Client: Which surface of aspartate 1-decarboxylase does this antibody Fv cover?

The target sequence is: MRWVLRSKIHKATVTRTDLHYIGSITIDEDLLERVGLWPGEKVLIVSNTTGMRLETYVITGRRGSGEVCMNGASAHLIKAGEEIIIMGFELTDKPIAPRVVLVDRRNAVIEYLSDE

The starting design is: VH: QVQLVESGGGVVRPGRSLRLSCAASGFTFSKYNMNWVRQAPGKGLEWVAYIHAKTGDTYYRDSVKGRFTISRDDSKNTLYLQMNSLRTEDTAVYYCARENSDYSDPNDPNYATLVWGLGTTVTVSS VL: DIVMTQSPLSLSVTPGEPASISCRSSQSLLTSDGDNFLDWYLQKPGHSPQLLIYLASNRDSGVPDRFSGSGSGTEYTLKISRVEAEDVGVYYCMQGFLRPFTFGQGTKLEIK

Consultant: An arginine-rich patch made largely of loops. Heavy CDR-H2 lies against target R34, V109 and the loop around G64. Light CDR-L1 faces target R105, while heavy CDR-H3 and light CDR-L3 meet at target R106. Numbering is sequential along each chain. None of these binders has been made or tested, so all structures and binding effects are predictions.

Client: If we introduce heavy T55Q, light G96F and light R99N, should we expect improvement?

Consultant: No, expect a large decline. In the starting design, heavy T55 hydrogen-bonds through its backbone to target R34, as light G96 does to target R106. Light R99 bonds to the backbone of target G64, S65 and R106. A bulky ring and a shorter side chain may disturb this network, but the variant has no reliable pose to confirm that. The start remains the running best.

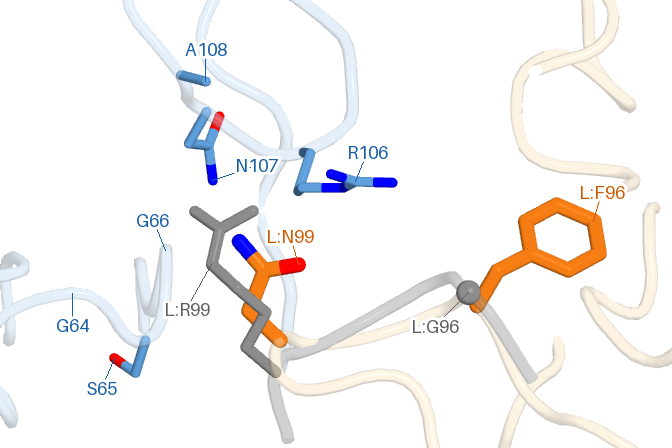
Light R99N and G96F beside target G64–G66 and R106–A108, with old side chains gray, new ones orange and target residues blue. Throughout, dashed lines are the polar contacts of just the one model drawn; only those that persist from model to model count as bonds in the text.

Client: True or false: heavy D57W, S104Y and T113Q would cost some binding.

Consultant: True, a large loss is predicted. Heavy D57 forms a salt bridge with target R34, which tryptophan cannot replace, while heavy S104 and T113 only graze target I110 and R106, respectively. The missing charge is a plausible cause, though the new pose is uncertain.

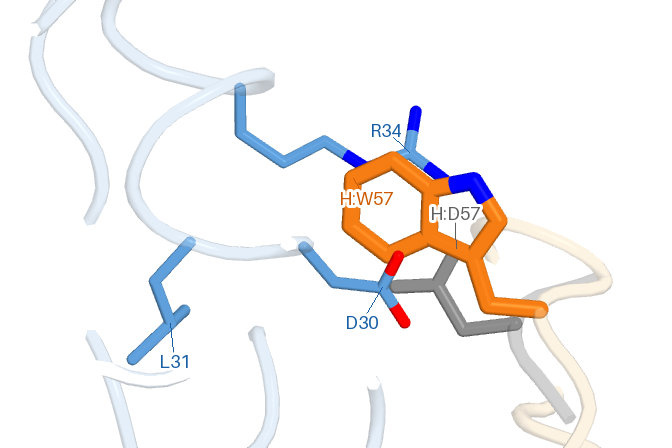
Heavy D57W laid onto the earlier pose, with target D30, L31 and R34.

Client: Tell me whether heavy T55H, heavy Y111M and light F37L affect binding.

Consultant: They seem to: predicted binding weakens. Beforehand, heavy T55 rests against target R34 and V109, the heavy Y111 backbone bonds to target R106, and light F37 covers target R105 and R106. Histidine may fit poorly in threonine's space, but without a dependable pose the cause stays open.

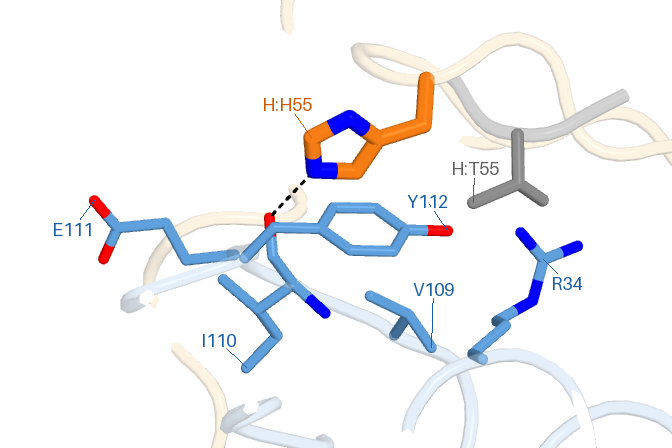
Heavy T55H with target R34 and V109–Y112.

Client: Report the expected outcome of light G96W and R99E relative to the running best.

Consultant: Likely much impaired. Both positions bond to target R106 in the starting design. The variant cannot be placed with confidence, but tryptophan may crowd the loop, and glutamate cannot donate arginine's hydrogen bonds. As in the first round, the effects cannot be separated.

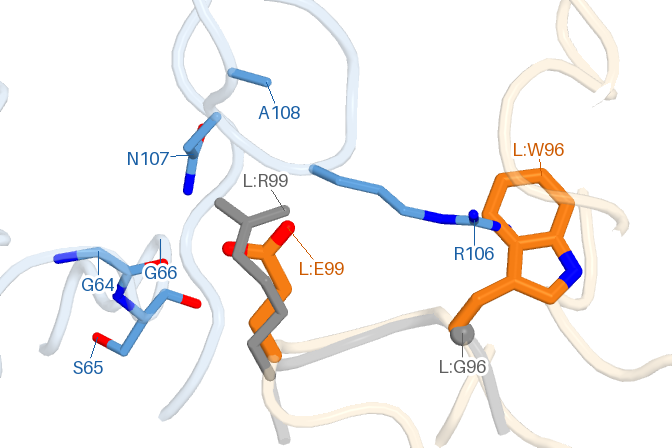
Light R99E and G96W laid onto the earlier pose, with target G64–G66 and R106–A108.

Client: Where does a variant with heavy D108S, heavy A112G and light F37Y stand?

Consultant: Far behind the running best in predicted binding. Heavy D108 has no lasting contact, whereas heavy A112 and light F37 both touch target R106. Removing a methyl group and adding a hydroxyl might spoil that fit, although the new arrangement is unresolved.

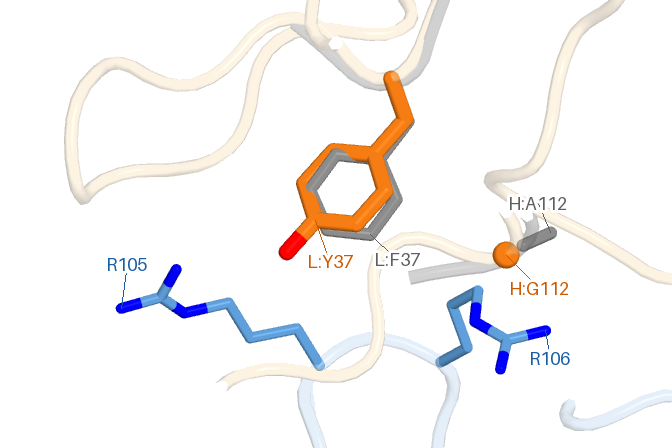
Light F37Y and heavy A112G with target R105 and R106.

Client: If we introduce heavy D108S, light T31L and light F37L, should we expect improvement?

Consultant: Yes, a large improvement is expected. Light L31 packs against target R105, which threonine only brushed, while light L37 gives up phenylalanine's packing and just grazes R105. Heavy S108 still has no steady contact. Elsewhere, heavy P106 meets target D104, and heavy K54 leaves target Y112.

Leucine may suit the hydrocarbon stem of target R105. Light T31L is also the only mutation here absent from earlier losing rounds, but it is never isolated. All three carry forward in the new running best.

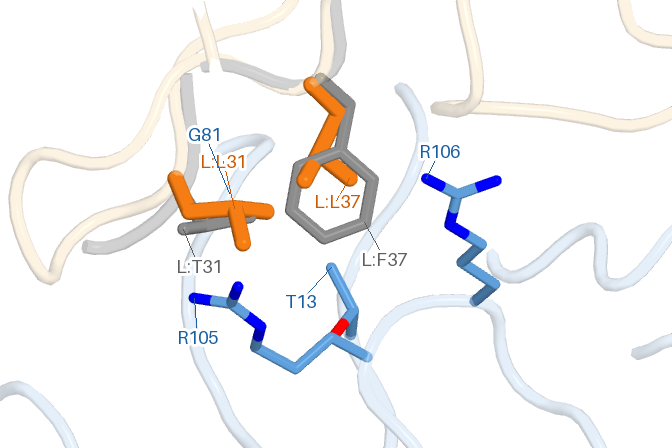
Light T31L and F37L with target T13, G81, R105 and R106.

Client: True or false: heavy P106Y, heavy Y111P and light R99Q would cost some binding.

Consultant: False; predicted binding is about the same. Light Q99 still touches target S65 but loses arginine's hydrogen bonds. Heavy Y106 trades target D104 for L102 while keeping I110, and heavy P111 maintains contact with target D104. New interactions, including a salt bridge from heavy E99 to target R106, may compensate. The running best is unchanged.

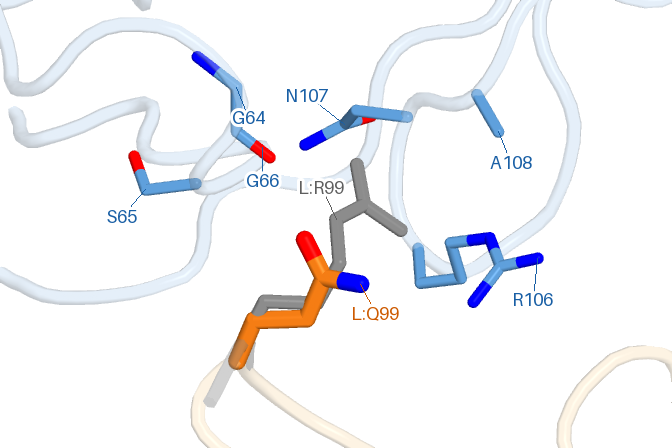
Light R99Q with target G64–G66 and R106–A108.

Client: Tell me whether heavy H52G, T55D and Y59I affect binding.

Consultant: They seem to: modelled binding weakens sharply. In the running best, heavy H52 bonds to the backbone of target V109, heavy T55 contacts target R34 and V109, and heavy Y59 bonds to target R62 while lying along R63–S65. Removing both rings probably strips away CDR-H2 packing, though no trustworthy pose emerges.

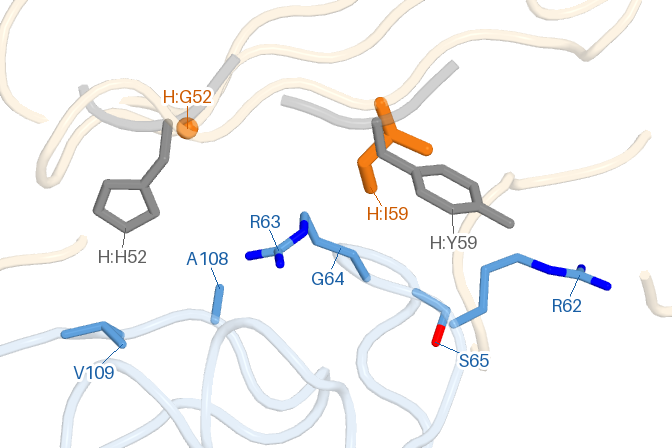
Heavy Y59I and H52G with target R62–S65, A108 and V109.

Client: Report the expected outcome of heavy Y111I, heavy A112Y and light R99Q.

Consultant: Likely far weaker than the running best. Heavy I111 keeps contact with target D104. Where alanine simply touched target R106, heavy Y112 packs against target R105 and R106 and bonds to their backbone. However, light Q99 again lacks arginine's hydrogen bonds, and light G96 loses its bond to target R106. Both losses also occur in the tolerated seventh round, so the contacts do not readily explain this drop.

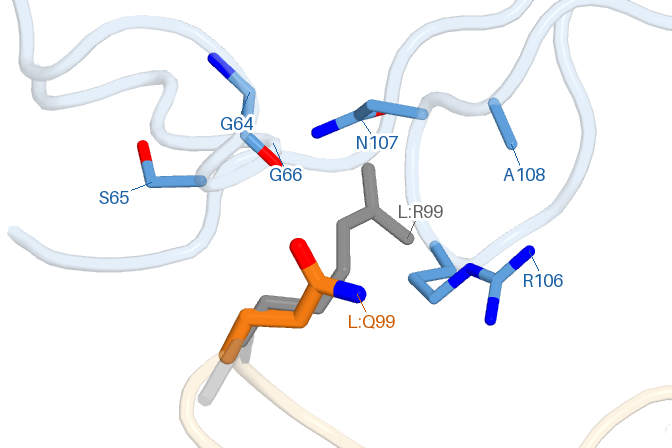
Light R99Q with target G64–G66 and R106–A108.

Client: Where do heavy H52F, Y103V and P106V leave the binder?

Consultant: Far behind the running best, by prediction. Heavy H52 bonds to target V109, heavy Y103 leans on target I110, and heavy P106 touches target D104 and I110. Phenylalanine lacks histidine's polar nitrogens, and the valines could reshape CDR-H3, but the resulting pose is too uncertain to tell.

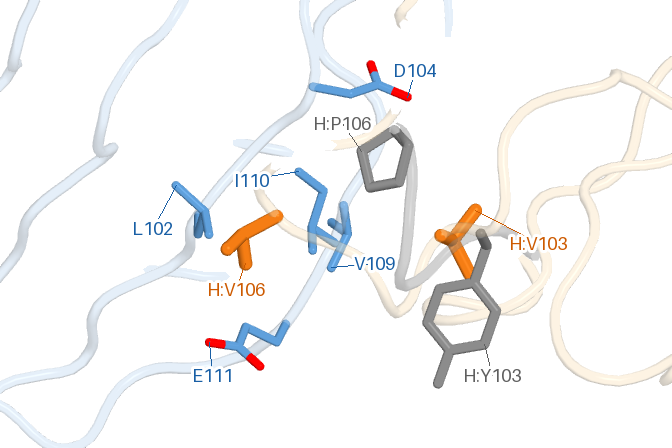
Heavy P106V and Y103V laid onto the earlier pose, with target L102, D104 and V109–E111.

Client: If we introduce light L31Q, D39G and L98Y, should we expect improvement?

Consultant: No, expect a steep decline. Light L31 sits against target R105, light D39 skims target R106, and light L98 fits against target T15 and E67. The variant's contacts are unresolved; glutamine may be too polar, tyrosine too large, or glycine too flexible.

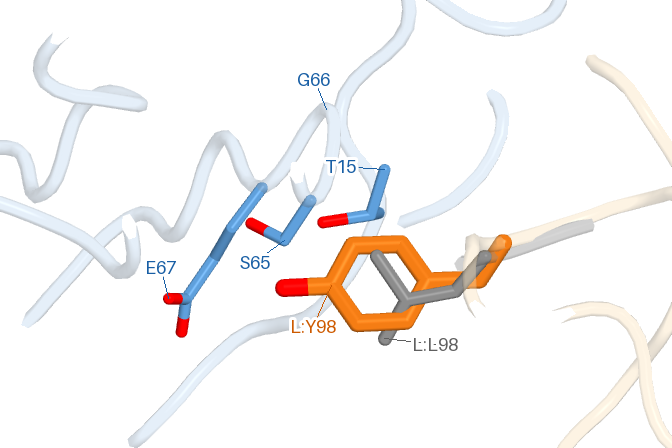
Light L98Y laid onto the earlier pose, with target T15 and S65–E67.

Client: True or false: heavy T58E and light D39G would cost some binding.

Consultant: True, and the predicted loss is large. Heavy T58 only brushes target D30 and G64, as light D39 does target R106, and neither replacement holds a contact. Elsewhere, heavy T55 loses its bond to target R34, and heavy P106 leaves target D104 and I110. That suggests an indirect effect on how the loops sit.

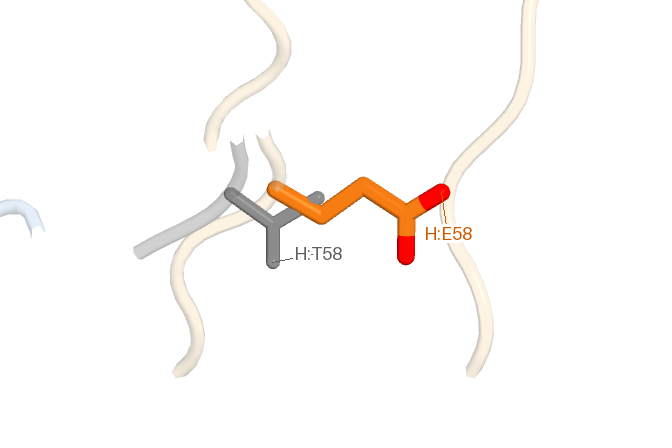
Heavy T58E, with no target residue close enough to be drawn.

Client: Tell me whether light L37A and D39N affect binding.

Consultant: They seem to: computed binding falls steeply. Light L37 and D39 only graze target R105 and R106, respectively, and the variant has no reliable pose, so contacts explain little. Every round altering light D39 fares badly, hinting at a structural role, though it never changes alone.

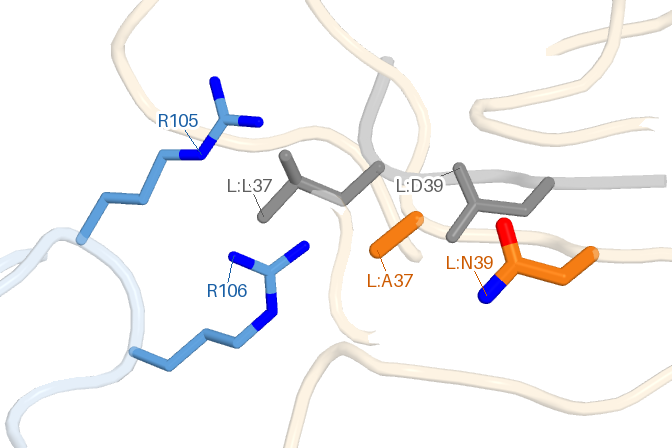
Light L37A and D39N with target R105 and R106.

Client: Report the expected outcome of heavy T113L and light S32A.

Consultant: Likely improved, and both carry forward in the new running best. Light A32 loses serine's side-chain hydrogen bonds to target T49 and G81, yet keeps the T49 packing and the backbone bond to G81. Heavy position 113 has no steady contact before or after. CDR-H2 also shifts: heavy H52 moves from target V109 to I110, and heavy T55 gains target I110 but loses its bond to R34. The serine hydroxyl appears dispensable, but either mutation could supply the gain.

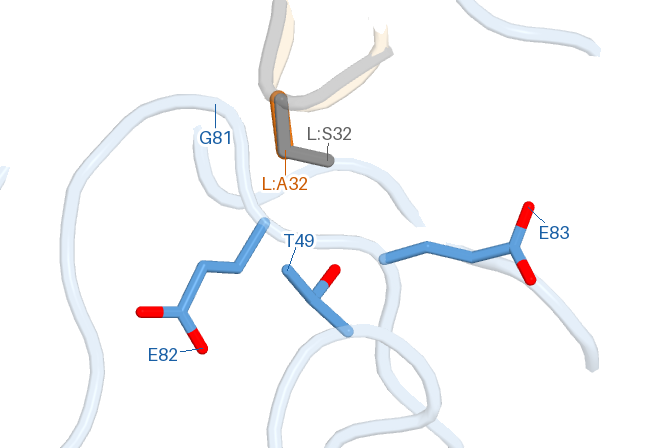
Light S32A with target T49 and G81–E83.

Client: Where does a variant with heavy E99T and light F97R stand?

Consultant: Far behind the running best in predicted binding. Heavy E99 forms a salt bridge with target R106, whereas threonine makes no lasting contact. Light R97 keeps phenylalanine's contact with target T15 and adds a bond to the backbone of target V14. Removing an acid and adding a base plausibly suits this arginine-rich surface poorly.

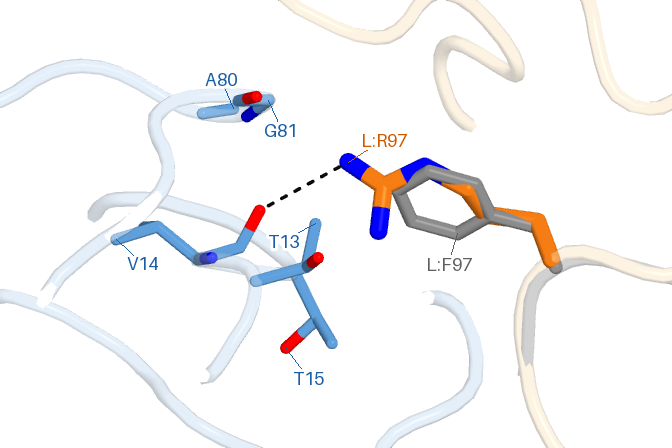
Light F97R with target T13–T15, A80 and G81.

Client: If we introduce heavy Y111D, light L31Q and light D33E, should we expect improvement?

Consultant: No, expect a large decline. Heavy D111 gains a salt bridge with target R106 but loses tyrosine's bond to the backbone of target R105. Light Q31 still touches R105. Light E33 loses aspartate's salt bridge with that arginine and sits near the like-charged target E83, suggesting that an acid's reach matters as well as its charge.

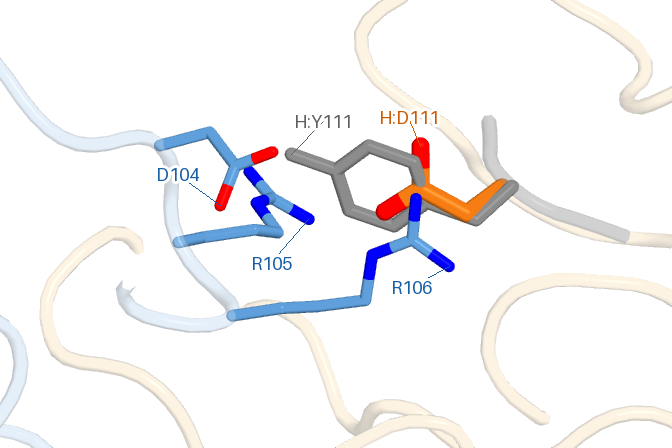
Heavy Y111D with target D104–R106.

Client: Which design is best overall?

Consultant: The one with heavy D108S and T113L plus light T31L, S32A and F37L. It is predicted to bind far better than the start, with a confidently modelled interface.

Its sequence is: VH: QVQLVESGGGVVRPGRSLRLSCAASGFTFSKYNMNWVRQAPGKGLEWVAYIHAKTGDTYYRDSVKGRFTISRDDSKNTLYLQMNSLRTEDTAVYYCARENSDYSDPNSPNYALLVWGLGTTVTVSS VL: DIVMTQSPLSLSVTPGEPASISCRSSQSLLLADGDNLLDWYLQKPGHSPQLLIYLASNRDSGVPDRFSGSGSGTEYTLKISRVEAEDVGVYYCMQGFLRPFTFGQGTKLEIK

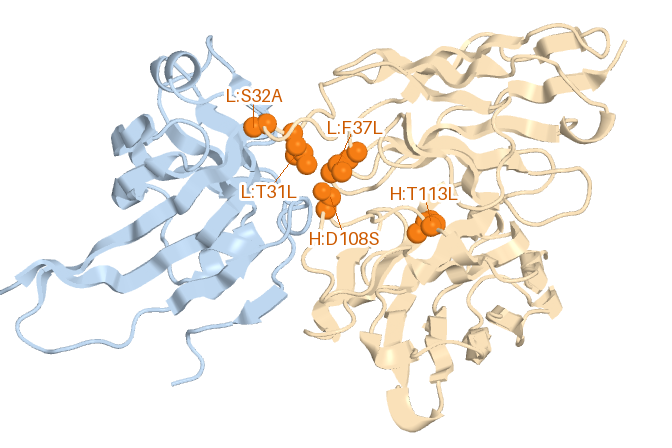
The whole final complex, with the target pale blue, the binder pale orange and side chains that differ from the start as orange spheres.

Client: What does this target want from a binder?

Consultant: The predictions favor well-placed acids facing its arginines: light D33 and D35 at target R105, heavy E99 at target R106, heavy D57 at target R34, and heavy D62 and light D1 at target R62.

They also favor nonpolar or aromatic packing, with light L31 on target R105, heavy Y111 and light F101 on target R106, light F97 and L98 on target T15, and a small light A32 beside target T49. Heavy H52, T55 and Y59 supply rings and a compact side chain along target A108–I110. Light R99 donates hydrogen bonds to the target backbone, although glutamine is tolerated in one combination.

They disfavor bulky rings at light G96, replacing heavy A112 or light D39, lengthening light D33, and stripping CDR-H2 of its rings or acid. Since every round combines mutations, these preferences remain inferences about the individual positions.